Replacements in a minibinder against a PD(D/E)XK endonuclease domain-containing protein

The target is a PD(D/E)XK endonuclease domain-containing protein: MSYDPAIVGRYGKLVELWATDRYPLTLDYPVVDGLKFDASDEDGRPWDVKGSMVNGVRPTFKFWEDQHETLADADGGYALVWYRAEGREITVVSSRTVHARDLEITNWTNPGETHYRSHSQEAQISAERIRT

The starting minibinder is: DEPIEIDGDSPEFLARLAAGELTVELAIRSEDGRDAILFLPATDGTEHVRPVTIPPFLEELAEVSPAAAARVRAAIRAGRPVRLRGLRFRRRPR

A model of the two together, with the target as the first chain:
Amino acid sequence: MSYDPAIVGRYGKLVELWATDRYPLTLDYPVVDGLKFDASDEDGRPWDVKGSMVNGVRPTFKFWEDQHETLADADGGYALVWYRAEGREITVVSSRTVHARDLEITNWTNPGETHYRSHSQEAQISAERIRT
Amino acid sequence: DEPIEIDGDSPEFLARLAAGELTVELAIRSEDGRDAILFLPATDGTEHVRPVTIPPFLEELAEVSPAAAARVRAAIRAGRPVRLRGLRFRRRPR
């Protein structure tokens, strides 16, 4: 299934708004070690909000090694949200939080040579394997 | 009594909301109070998330039920989230 990039960006924003309403996170876009994240927890630790569209064949979450290491060092984490896309809206199916230190990622790879984040390794993890 | 899933762009949604047949929550998401998110819980544990701009949303709601629209305005002035089934108020999560 193919989606307009602008609509996909809108789904990401809705996920951020949902997650920061349901978890004790503030959507204040903190900068830590030169990296921008989505939210801060009640202790001021950085958190990133990630959505996975379950409309597809194999939903995944994408991670960047520099962000992951920074979150782990700061004892922050991820708010992970599984959602269905429905036109201009989303339906949240499931969610969880996980501290970066508790999420082991071992399949780091180089992104494509033209990717805007080519200086950092990436990993994609099956959303179904993360769900509890 | 229980949230249901409906087409979010349909006049049916507004009519059922005004009639009190849906449980929804409205959370204000901007500093100027113009943008909000409707949360529409379903019985299967999923939750619809619909962005709204408050002035046009209230105009549309008032066409179906001025009383429901007045309840939303009162809750907004009081700084509280609103539930539109049986006039319940939702406190913002801490």

All structures and binding outcomes here are computed estimates, not measurements.

What effect do the binder replacements D9E, in a loop, and V49A, in strand 4, have on affinity?

Prediction: Affinity decreases, so the starting design remains the incumbent, the best design so far. Neither design can be placed reliably on the target, so contacts cannot explain the difference.

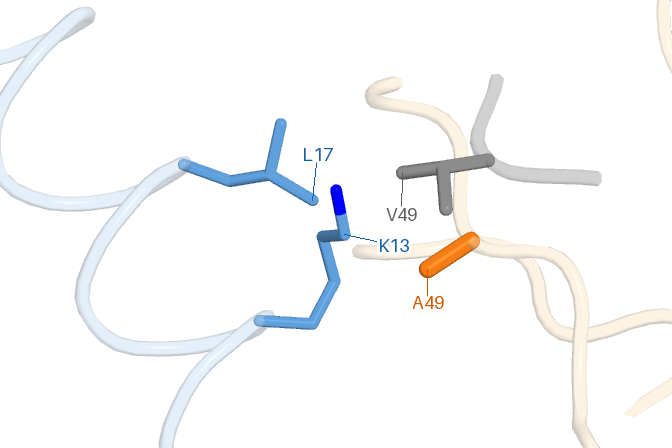
V49A is shown with target K13 and L17, with the old side chain gray, the new one orange and target residues blue. Only one of the repeated predictions is pictured each time, with dashes for its possible hydrogen bonds; the text goes by what most predictions agree on, which may be fewer bonds.

With F39L, in strand 3, does the binder become less sticky toward the target?

Prediction: No, it becomes stickier, and this variant is the new incumbent. A defined binding pose emerges, in which L39 grazes target W18, D21 and R22. Leucine may fit this helix surface better than the bulkier phenylalanine ring.

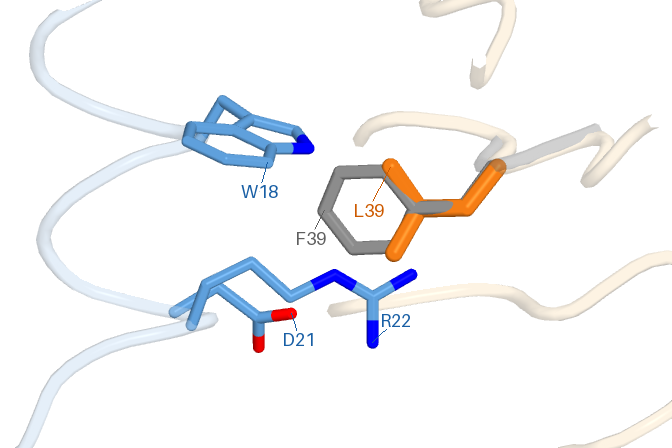
F39L is shown with target W18, D21 and R22.

Does the variant with E47R, in strand 4, bind more tightly or more loosely than the incumbent?

Prediction: Far more loosely. Binder E47 makes a hydrogen bond to target W18, a salt bridge with R22 and a backbone pairing with V92, whereas the variant has no reliable pose. Arginine probably turns attraction to target R22 into repulsion.

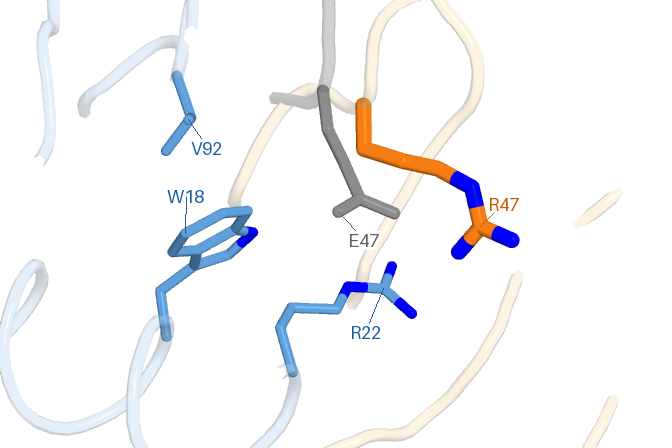
E47R is shown with target W18, R22 and V92.

Would I37R in binder strand 3, together with P51E in strand 4, disrupt binding?

Prediction: Yes, severely. Binder I37 rests against target L17 and binder P51 against target L14, but the variant finds no clear placement. Charged groups probably suit these leucines poorly, though either replacement could be responsible.

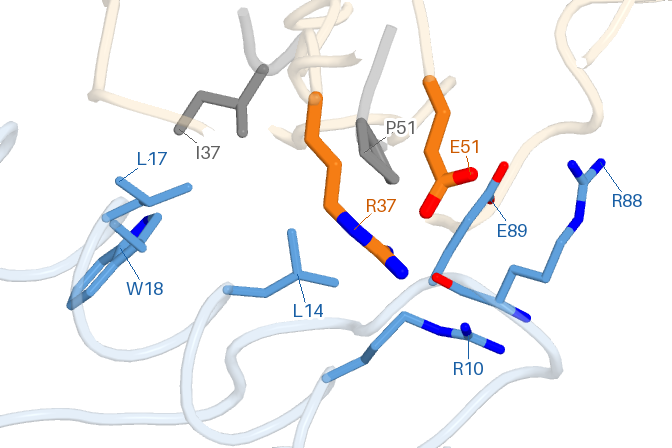
I37R and P51E are shown with target R10, L14, L17, W18, R88 and E89.

Is the variant with E47K and V49T, both in strand 4, expected to keep, gain or lose binding?

Prediction: It is likely to lose a great deal. Binder V49 nestles against target W18 and I90 and pairs with the I90 backbone. The variant's pose is uncertain, but threonine would add a polar hydroxyl there, while lysine would again confront target R22 with a positive charge.

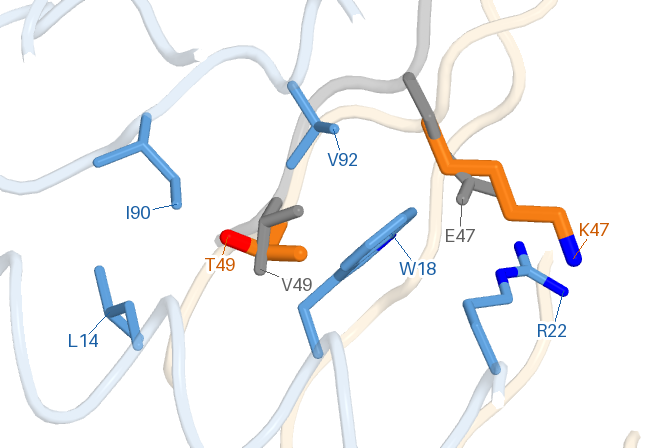
E47K and V49T are shown with target L14, W18, R22, I90 and V92.

How does S65D, in a binder loop, affect affinity?

Prediction: Affinity decreases, and the pose becomes unreliable. S65 has no persistent contact with the target, so the contacts leave this loss unexplained.

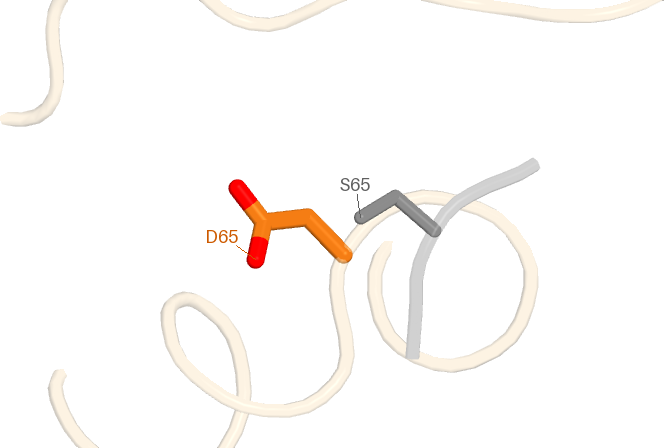
S65D is shown with no target residue near enough to draw.

With the loop replacements D9W and R94K, does the binder become less sticky?

Prediction: No, it is about equally sticky, and the incumbent stays. Binder position 9 makes no lasting contact either way, and K94 gives up only a glancing touch on target Y23, which appears dispensable.

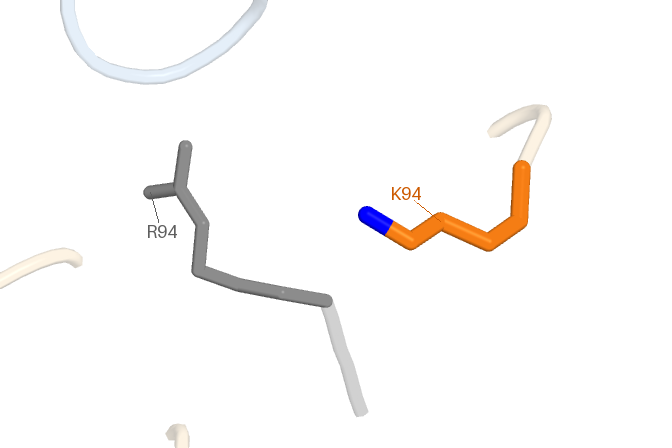
R94K is shown with no target residue in drawing range.

Does the variant with I37M in strand 3 and V49K in strand 4 bind more tightly or more loosely?

Prediction: Much more loosely, with no dependable pose. Methionine stays hydrophobic where binder I37 meets target L17, while lysine would push a charge against target W18 and I90. Lysine is the likelier cause, but it is not tested alone.

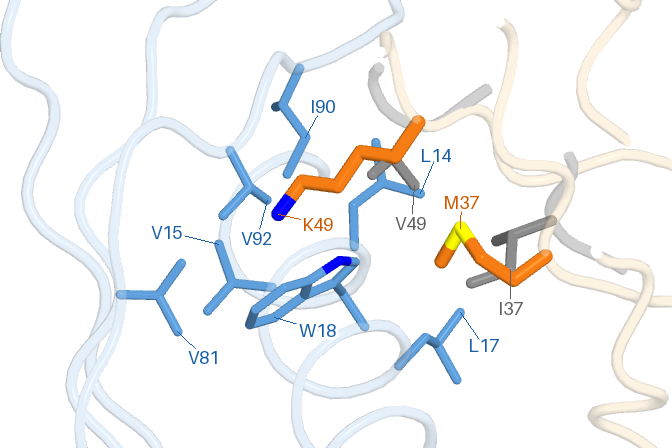
I37M and V49K are shown with target residues including L14, L17, W18 and I90.

Would E25P, in binder strand 2, disrupt binding?

Prediction: Yes, binding weakens. E25 forms a salt bridge with target R22, and the variant cannot be placed with confidence. Proline removes the charge and may also distort the strand, since it lacks a backbone amide hydrogen.

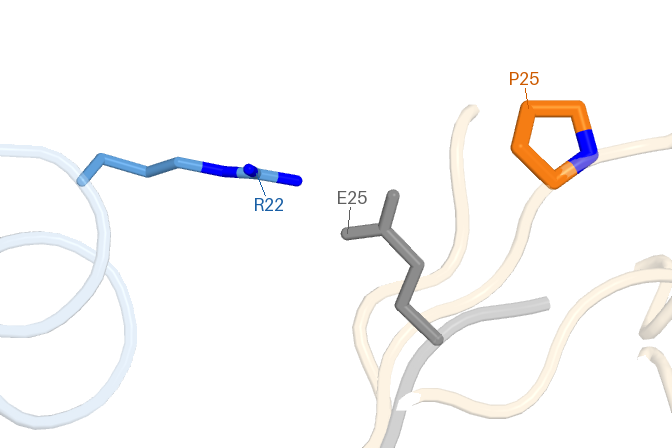
E25P is shown with target R22.

Should the variant with R50Q, in strand 4, keep, gain or lose binding?

Prediction: It is likely to lose heavily. Binder R50 lies against target E89 and forms a salt bridge with it. Neutral glutamine cannot supply that charge pairing, which may be why the pose becomes uncertain.

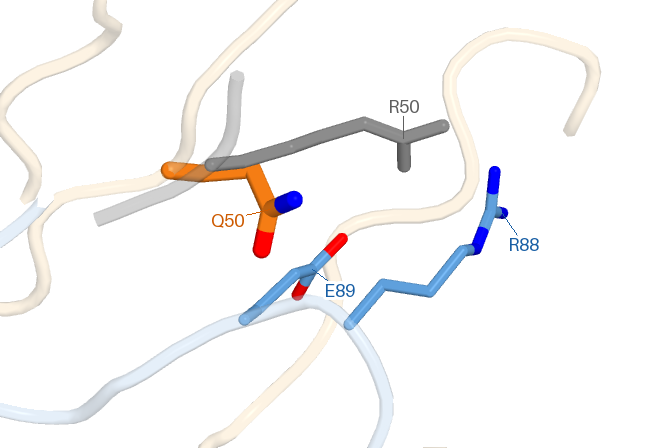
R50Q is shown with target R88 and E89.

What do T46S and E47D, in binder strand 4, do to affinity?

Prediction: Affinity decreases, and no clear pose remains. Serine lacks a methyl group where binder T46 meets target T91, and aspartate may be too short to reach target W18 and R22. Preserving polarity and charge is apparently not enough for this pair.

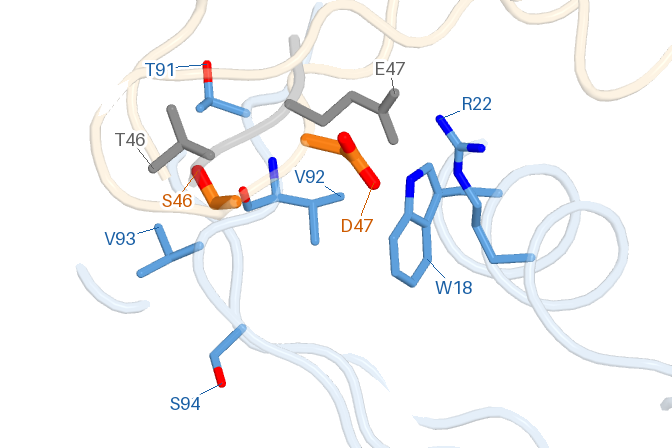
T46S and E47D are shown with target residues including W18, R22, T91 and V92.

With L26R in strand 2 and R94T at the chain's end, does the binder become less sticky?

Prediction: No, it becomes far stickier, and both replacements enter the incumbent. Binder L26 has no lasting contact, but R26 lies against target D21 and forms a salt bridge, while T94 drops the faint contact with target Y23. The new charge pair plausibly drives the gain, though it is not isolated.

The pose also shifts. Binder I4 now meets target R10, and binder E5 and D7 form salt bridges with target R88. Binder R29 leaves target L17 and T20, and binder P51 leaves target L14.

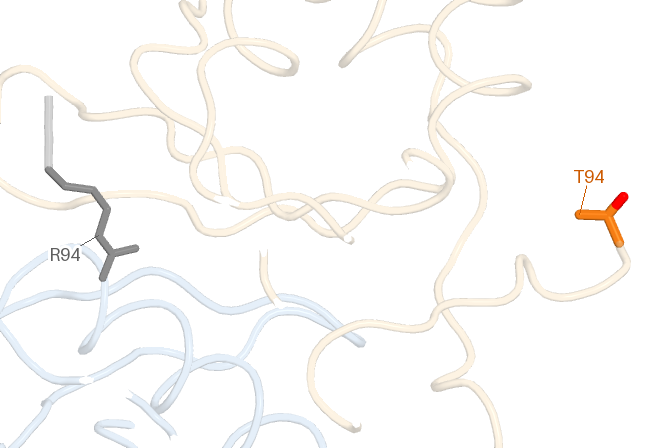
R94T is shown with no target residue near enough to draw.

Does the variant with E5Q, in strand 1, bind more tightly or more loosely?

Prediction: Neither; it binds about as well and is not kept. Binder E5 has a salt bridge and a backbone hydrogen bond with target R88, and Q5 keeps neither. Binder D7 also loses its bridge, but new packing, such as binder V49 against target L14, may compensate.

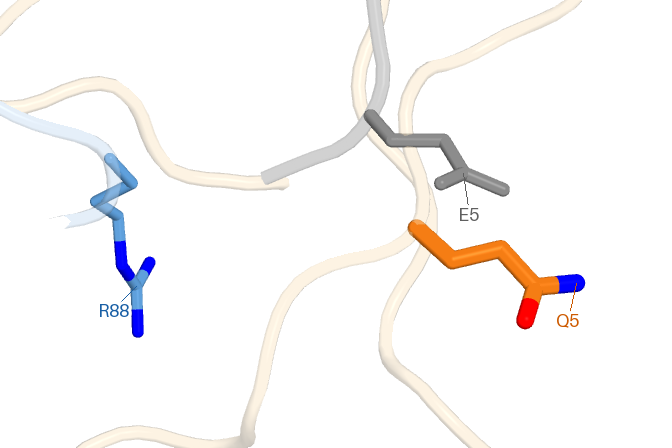
E5Q is shown with target R88.

Would R26A in binder strand 2, together with R50K in strand 4, disrupt binding?

Prediction: Yes, greatly. A26 loses the packing and salt bridge with target D21, whereas K50 preserves both with target E89. The pose shifts, separating binder I4 from target R10 and breaking the bridges from binder E5 and D7 to target R88. This points to the loss of R26, without clearing K50.

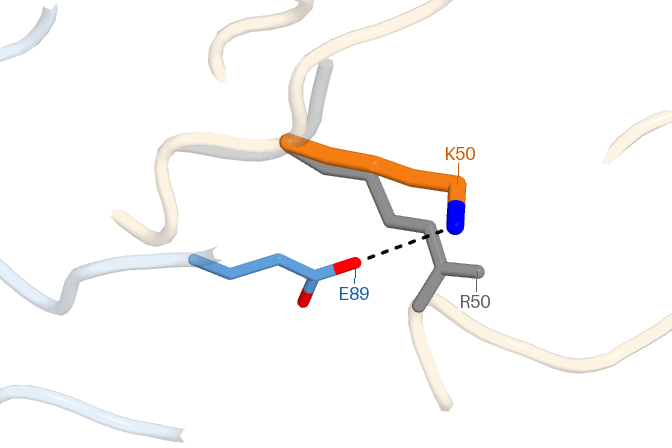
R50K is shown with target E89.

Is the variant with I6L in strand 1 and F89M in strand 5 expected to keep, gain or lose binding?

Prediction: It is likely to keep it, and the incumbent stays. Binder L6 settles against target R88, which I6 only brushes, while M89 loses a marginal contact with target L14. Binder E5 and D7 lose their bridges to target R88, but D7 gains a backbone hydrogen bond there, so the changes may cancel.

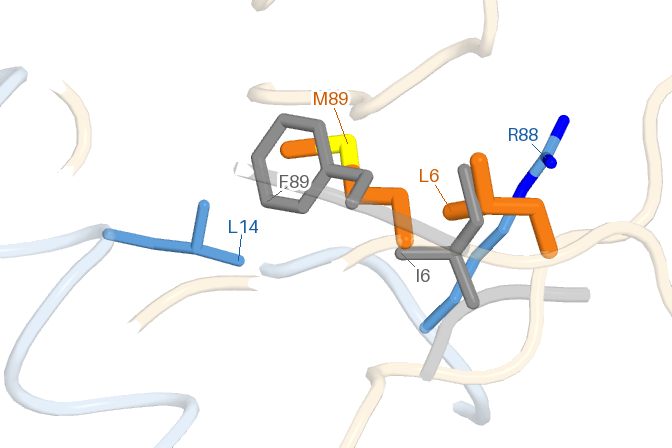
I6L and F89M are shown with target L14 and R88.

How do I4Y in binder strand 1 and E25R in strand 2 affect affinity?

Prediction: Affinity increases, and both replacements are kept. Binder I4 contacts target R10 and K13, whereas Y4 lies against I7 and R10. Binder E25 has no steady partner in the incumbent, but R25 forms a salt bridge with target D21. Elsewhere, binder D9 takes over from E5 and D7 in bridging to target R88. The broad ring, the added charge pair or both may account for the gain.

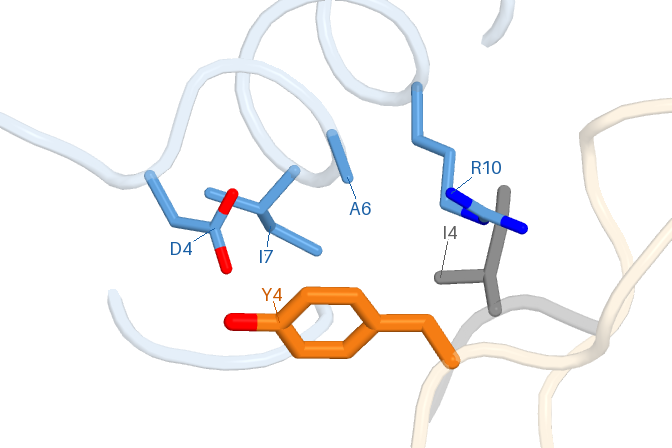
I4Y is shown with target D4, A6, I7 and R10.

The best design overall carries I4Y, E25R, R26 from L26R, F39L and R94T, has a confidently modelled interface and is predicted to bind far better than the start: DEPYEIDGDSPEFLARLAAGELTVRRAIRSEDGRDAILLLPATDGTEHVRPVTIPPFLEELAEVSPAAAARVRAAIRAGRPVRLRGLRFRRRPT

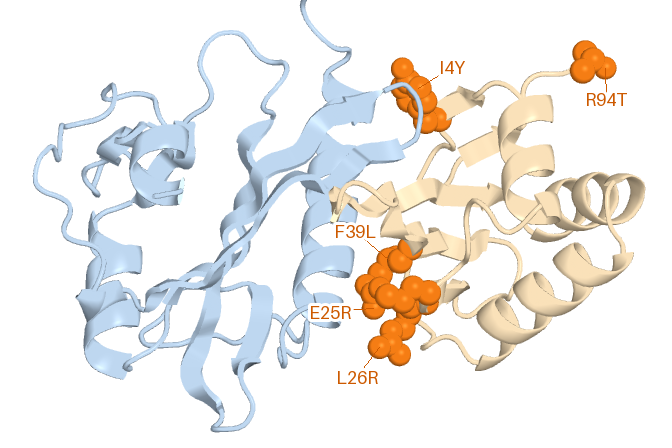
The final complex shows the target in pale blue and the binder in pale orange, with side chains that differ from the start as orange spheres.

Against this target, the predictions favor a binder whose strand 4 pairs with the backbone of target I90 and V92. That strand does best with glutamate at 47 toward target W18, valine at 49 against target L14, W18 and I90, and a positive side chain at 50 for target E89. They also favor hydrophobic binder residues at 37 and 39 against the target helix, arginines at 25 and 26 beside target D21, and tyrosine at 4 against target I7 and R10, although the last three arrive only in paired replacements.

Binder positions 5, 6, 9, 89 and 94 appear more tolerant. The predictions argue against a positive or shortened side chain at binder position 47, a smaller or polar one at 49, charges at 37 and 51, proline at 25, aspartate at 65, and removing the positive charge at 26 or 50, with the caution that several of these are tested only in pairs.